# Substitutions in a minibinder against a Bacillota metal-binding protein

The starting design is a 68-residue minibinder that sets three strands and its first helix against a metal-binding protein from Bacillota.

Target sequence: MISHEELEEFICQFPVYQYAFFKPEEIDFSFRVRWICEKECERYNSTWACPPAVGTVEECRKRCLDYKECFLFSTIAEVSDVINFEETLATRKEHEKITAAIEAFVREKGTDCMALSTESCDICEVCTYPDAPCRFPQKMHPCVESHGIIVCELAEKYNMEFTLSANQILWFGILFLK

Starting binder: RLRLHDIKGNLSIAVSEGDPSRMHIFYIRPTEEILDRLERYVNRKYPDDPDYDEFIDLINRFRERLRQ

Co-folded model of the target and the binder:
């Protein structure tokens, strides 16, 4: 498995603000967050990254617990107003590139990983779900909330800032390593 | 479209601005400045929304907590 030092050195080139390593067993899985995904998200039952395709909360929990370690990180971007959602959402693209670069590096070093995303999948114009397997299973990031994970709770647990100011946005990513 | 929730003392903002079938969710630890900006946004974009009073009530509940 990749060492903490290797990963820490690699991420220095990106605007990573804070990070933490912890065991998957330390996550308090919550079906309230899963309920929000099922009730509020129009993407429910529409992609391989969403419920029901990702499985039940218990199945998601078991999958997460098969990994040895979690790497939680945040990236920082400057905005004129965090409540300008068009501007704020536009900064997400850089976070996704950083996440993909971290995944690629971890795999290049021989570590298997699963990255979860705080956004719905938009890789394909039309998802193959449910009629065929995902076209890009290595690039598809299952939804973090669908796994019952509350990112802001994890941030607090590991003394990571979740909000800095009205002019800065923090985007979170999580990798499961084994 | 706009939805606001209190998730364990943090502000959850779900918004769709562009693709109406796609909601984007932000979790923010509120500050006075962020709540002021959010209220102005709600007043500008959603003044006639059937949930308007609920948006304002939630914003004010967060303000009260910050001031304790």
């Amino acid at each position: 498995m990749i060492s903490h030092e290797e990963l820490e050195e690699f991420i220095c080139q990106f605007p990573v603000y804070q990070y933490a390593f912890f065991k998957p067993e330390e996550i308090d899985f919550s079906f309230r967050v899963r309920w929000i995904c099922e009730k509020e998200c129009e993407r429910y039952n529409s992609t391989w990254a969403c419920p029901p395709a990702v499985g039940t909360v218990e199945e998601c929990r078991k999958r997460c617990l098969d990994y040895k370690e979690c790497f939680l990180f945040s990236t920082i971007a400057e905005v004129s107003d965090v409540i300008n959602f068009e501007e704020t959402l536009a900064t997400r693209k850089e976070h996704e590139k950083i996440t993909a670069a971290i995944e690629a590096f971890v795999r290049e070093k021989g570590t298997d990983c699963m990255a979860l995303s705080t956004e719905s999948c938009d890789i394909c114009e039309v998802c193959t779900y449910p009629d065929a397997p995902c076209r890009f299973p290595q690039k598809m990031h299952p939804c973090v909330e669908s796994h019952g994970i509350i990112v802001c709770e994890l941030a607090e647990k590991y003394n990571m800032e979740f909000t800095l100011s009205a002019n800065q946005i923090l985007w979170f990513g999580i990798l499961f390593l084994k | 479209r706009l939805r606001l929730h209190d998730i364990k003392g943090n502000l959850s903002i779900a918004v769709s601005e562009g693709d109406p079938s796609r909601m984007h969710i932000f979790y923010i630890r509120p500050t006075e400045e962020i709540l002021d900006r959010l209220e102005r946004y709600v007043n500008r974009k959603y003044p006639d929304d059937p949930d308007y009073d609920e948006f304002i009530d939630l914003i004010n509940r967060f303000r009260e907590r910050l001031r304790q």

The binder's Ile13, Val15, Phe26 and Tyr41 gather around the target's Phe85, while its arginines at positions 3, 22, 29 and 37 pair with acidic target side chains. Every structure and binding effect described here is predicted by computation, not measured. Each mutant carries a substitution in the binder and is compared with the parent sequence, meaning the best design up to that point.

## The first helix, strand 3 and the connecting loop

Glu33Asp shortens a helix residue that rests against the target's Ala166. With it in place, the binder appears to outbind the parent sequence by a wide margin. Asp33 only grazes Ala166, while elsewhere the binder's Ile7 reaches target Arg32 and its Ser16 hydrogen-bonds to target Glu42. The binder may settle differently overall, since the local contact doesn't explain the gain. Asp33 is carried forward.

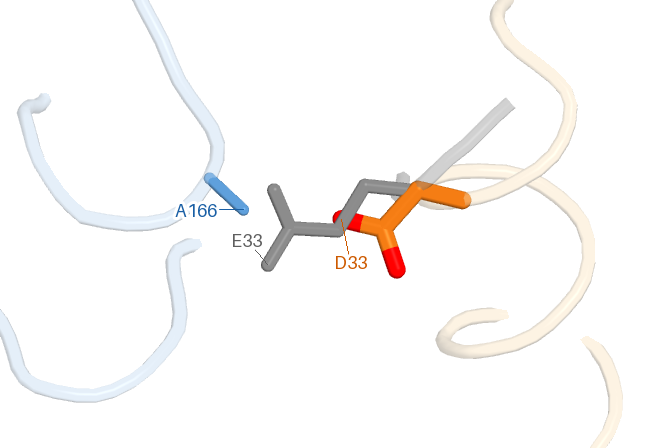
Glu33Asp beside Ala166, with the old side chain gray, the new one orange and target residues blue. In every panel, a dashed line is a polar contact in that particular model; some don't hold up in repeat predictions, and the text doesn't count them.

Ile25Val trims a strand 3 residue that touches target Glu145 and shares a backbone hydrogen bond with target Thr118. The binder bearing it is predicted to underperform the parent sequence badly. Val25 loses both contacts and just brushes target Glu119, suggesting that side-chain bulk helps seat this strand.

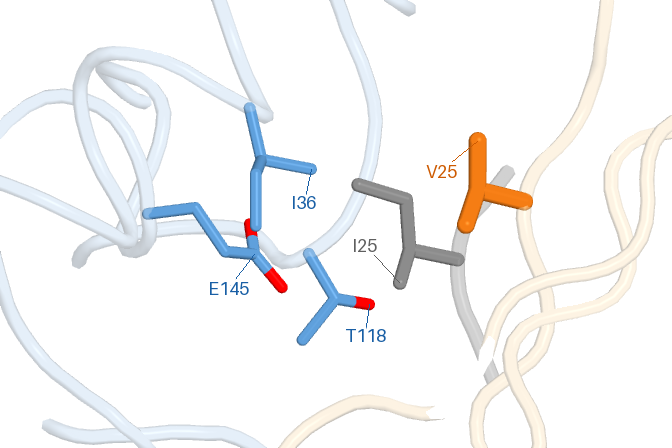
Ile25Val with the target's Ile36, Thr118 and Glu145.

Arg37Tyr replaces a helix arginine that forms a salt bridge with target Asp81 and lies against Ile83 and Ala166. The variant is expected to engage the target far less strongly than the parent sequence does. No reliable bound arrangement emerges, so its contacts are unknown, but a rigid, neutral ring is plausibly a poor partner for the aspartate.

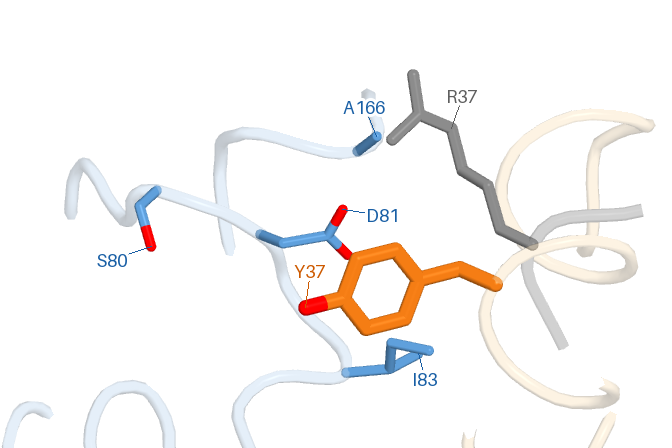
Arg37Tyr with the target's Asp81, Ile83 and Ala166.

Arg29Tyr alters a loop residue that pairs with target Glu161, touches Phe162 and Thr163, and hydrogen-bonds to Thr163 through its backbone. If it is made, binding is likely to be much poorer. Tyr29 keeps only a touch on Thr163. This acidic edge probably prefers a flexible, positive side chain.

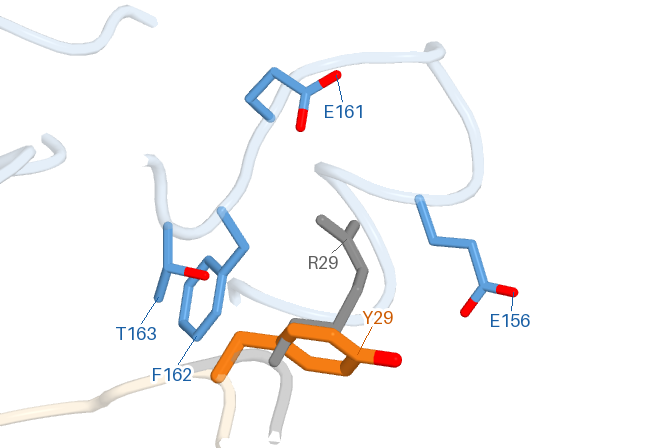
Arg29Tyr with the target's Glu161, Phe162 and Thr163.

## Along strands 2 and 3 and into the loop

Val15Leu enlarges a strand 2 residue in contact with target Phe85. In this mutant, the modelled bond with the target is about as strong as in the parent sequence. Leu15 meets the same ring, so either aliphatic side chain seems adequate. Val15 stays.

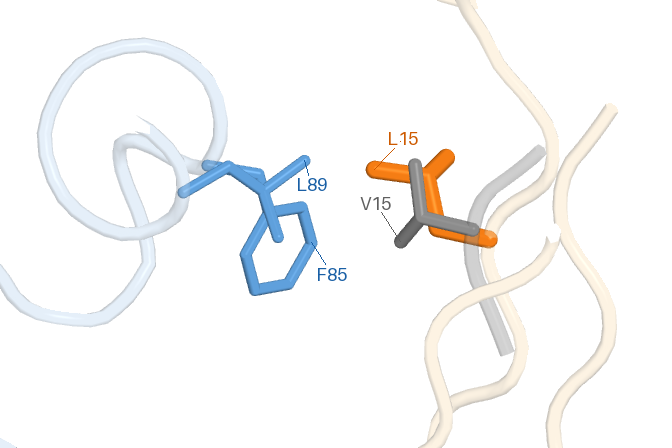
Val15Leu with the target's Phe85 and Leu89.

Met23Phe changes a strand 3 residue that touches target Cys41 and hydrogen-bonds through its backbone to Ser120. Should it be adopted, the target is predicted to be held about equally tightly. Phe23 keeps those contacts and adds target Ile36, but the binder's His24 loses its hydrogen bond to target Glu119. The changes may offset each other, and Met23 stays.

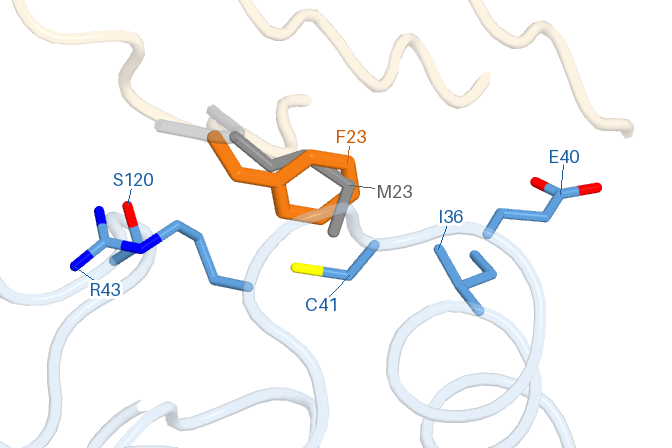
Met23Phe with the target's Ile36, Cys41 and Ser120.

Glu17Lys reverses the charge of a strand 2 residue lying against target Leu89. With it in place, the binder appears to fall far short of the parent sequence. Lys17 leaves Leu89 and makes only glancing contact with target Glu86, and the binder's Ile7 and Ser16 lose their links to target Arg32 and Glu42. Evidently an acidic target need not reward added positive charge.

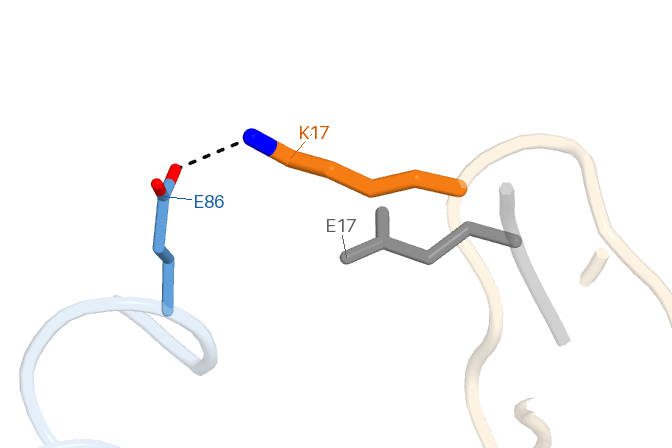
Glu17Lys near the target's Glu86, with the old binder laid onto the new pose.

Arg29Phe swaps out the loop arginine that contacts target Glu161, Phe162 and Thr163. The binder bearing it is predicted to do much worse than the parent sequence. Phe29 retains just the backbone hydrogen bond to Thr163. As with tyrosine, a ring seems unable to replace arginine's charge and reach.

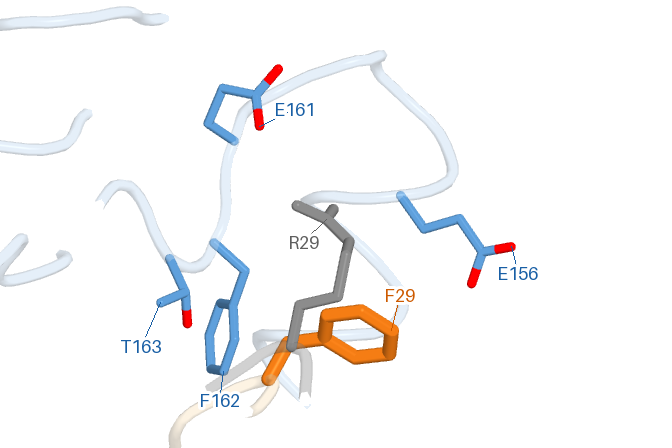
Arg29Phe with the target's Glu161, Phe162 and Thr163.

Ile25Phe puts a ring on the residue that touches target Glu145 and pairs backbones with Thr118. The variant is expected to engage the target more strongly than the parent sequence does. Phe25 preserves both interactions and also lies against Thr118, probably filling the space better. Strand 1 gains contacts with target Arg32, Glu42 and Phe85, although the binder's Arg29 lets go of target Glu161. Phe25 joins Asp33 in the parent sequence.

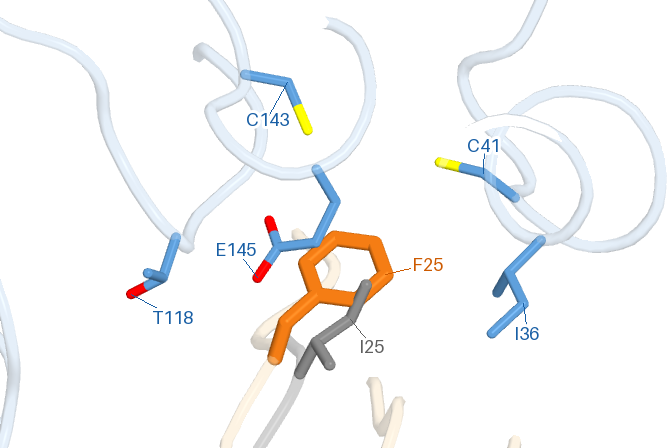
Ile25Phe with the target's Thr118, Cys143 and Glu145.

Phe25Ala cuts that ring, which contacts target Thr118 and Glu145, down to a methyl group. If it is made, binding is likely to be far poorer. The prediction settles on no dependable placement for the binder. Together with valine, isoleucine and phenylalanine, this suggests a preference for hydrophobic bulk here.

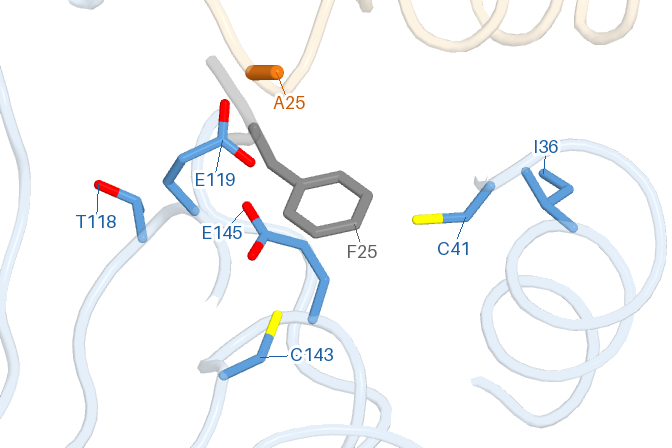
Phe25Ala with the target's Thr118, Cys143 and Glu145.

Tyr27Phe removes the hydroxyl from a strand 3 residue nestled against target Val151, Cys152 and Phe162. In this mutant, the computed bond with the target is much weaker than in the parent sequence. Phe27 keeps Phe162 but trades the other partners for Glu145. The hydroxyl may help position the ring, though no hydrogen bond is seen to confirm that.

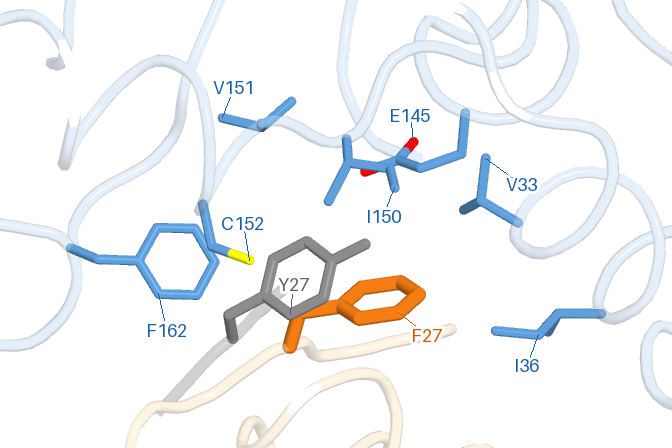
Tyr27Phe with the target's Glu145, Val151, Cys152 and Phe162.

Ile28Val shrinks the neighbouring residue, which touches target Val82. Should it be adopted, the target is expected to be held about as tightly as before. Val28 leaves Val82 and skims Phe162 and Thr163, so isoleucine's contact may contribute little. The substitution is not kept.

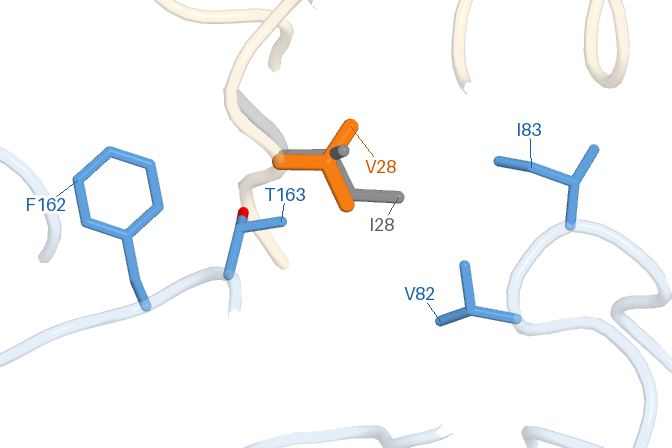
Ile28Val with the target's Val82, Phe162 and Thr163.

## The helix and the wider sheet

Arg37Asn puts a short, neutral side chain in place of the arginine contacting target Asp81, Ile83 and Ala166. With it in place, the binder appears to underperform the parent sequence by a long way. Asn37 hydrogen-bonds to Asp81 and still touches Ile83, but the salt bridge and the Ala166 contact are gone. Taken with the tyrosine mutant, this implies that both charge and length may matter.

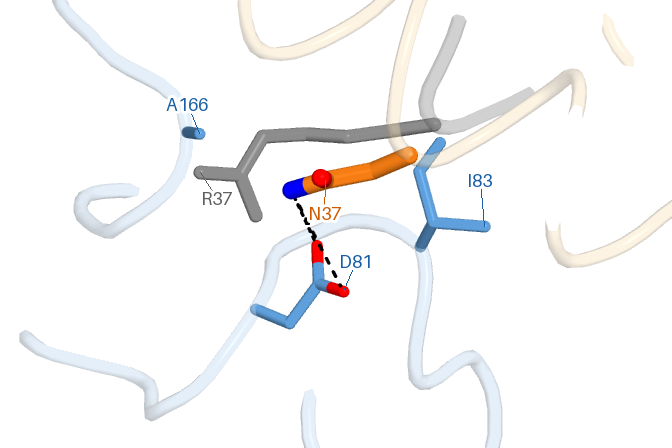
Arg37Asn with the target's Asp81, Ile83 and Ala166.

His5Thr replaces a strand 1 histidine that hydrogen-bonds to target Arg32 and Glu40 and leans on Ile36. The binder bearing it is predicted to trail the parent sequence heavily. Thr5 makes no lasting contact, presumably because it is too short, and the binder's Ile7 comes away from target Arg32 and Val33.

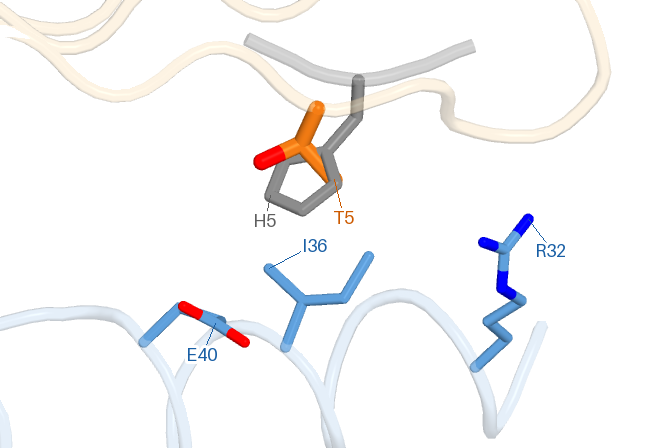
His5Thr with the target's Arg32, Ile36 and Glu40.

His5Phe puts a nonpolar ring in the same spot, among target Arg32, Ile36 and Glu40. The variant is expected to engage the target much less strongly than the parent sequence does. Phe5 still touches Ile36 and Glu40 but cannot make histidine's hydrogen bonds. The site seems to need polarity as well as a ring's reach.

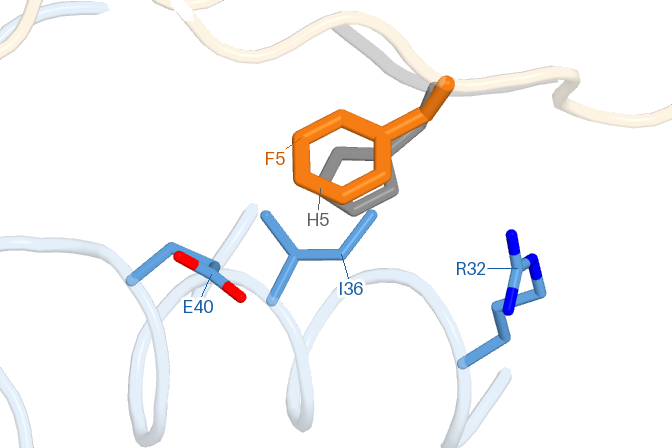
His5Phe with the target's Arg32, Ile36 and Glu40.

Ile28Leu moves the branch point of the side chain touching target Val82. If it is made, binding is likely to be better. Leu28 has the same partner, while the binder's Arg22 gains contact with target Glu119 and a hydrogen bond to the Ser120 backbone. The neutral valine mutant gains that bond too, so the contacts don't clearly explain the benefit; leucine's shape may simply fit better. Leu28 is carried forward.

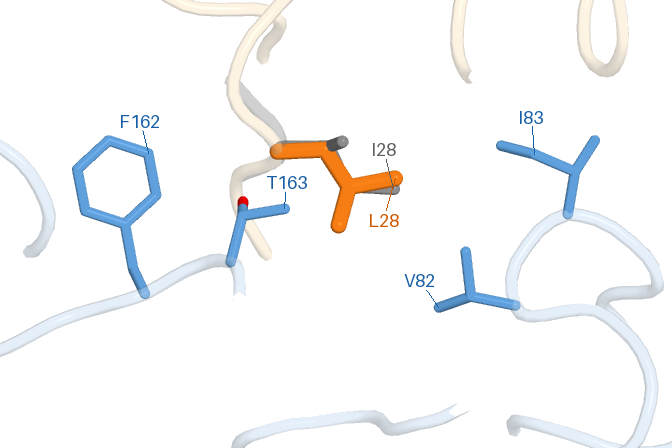
Ile28Leu with the target's Val82, Ile83 and Phe162.

Ser16Pro changes a strand 2 residue that hydrogen-bonds to target Glu42. In this mutant, the modelled bond with the target is weaker than in the parent sequence. Pro16 has no persistent target contact. Proline lacks both a hydroxyl and a backbone NH, so it probably costs the hydrogen bond and may also strain the strand. Ser16 stays.

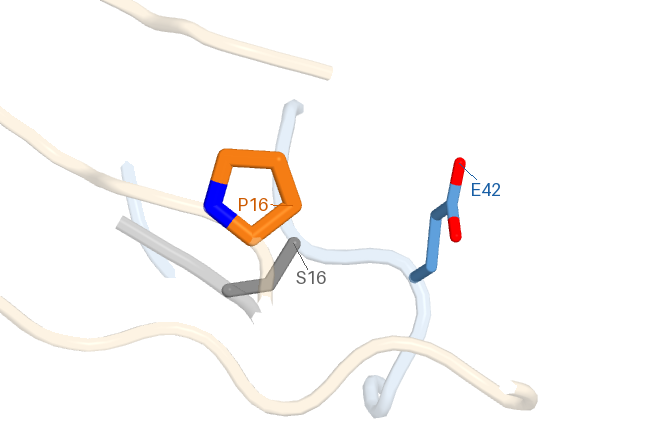
Ser16Pro beside the target's Glu42.

## The whole interface

The best design overall is Ile25Phe + Ile28Leu + Glu33Asp. Its interface is modelled with confidence, and it is predicted to bind far better than the starting design.

Final binder: RLRLHDIKGNLSIAVSEGDPSRMHFFYLRPTEDILDRLERYVNRKYPDDPDYDEFIDLINRFRERLRQ

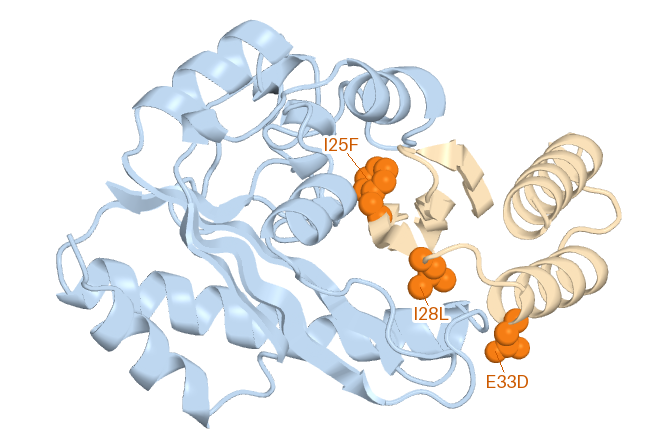
The final complex, with the target pale blue, the binder pale orange and side chains that differ from the start as orange spheres.

The predictions favor a binder whose third strand pairs its backbone with target Thr118 and Ser120. That strand does best with a bulky hydrophobe at position 25, phenylalanine among those tried, tyrosine at 27 against target Val151, Cys152 and Phe162, and leucine at 28 against target Val82. Target Phe85 stays covered by nonpolar side chains, and there is some latitude at binder positions 15 and 23.

Around this core, the predictions favor specific polar partners: Arg37 for target Asp81, Arg29 for the acidic edge at target Glu156 and Glu161, His5 for target Glu40, and Ser16 for target Glu42. Aspartate is preferred to glutamate at 33, for reasons that remain unclear. They disfavor small residues at 25, aromatic rings at 29, tyrosine or asparagine at 37, threonine or phenylalanine at 5, proline at 16, lysine at 17, and removing the hydroxyl from Tyr27.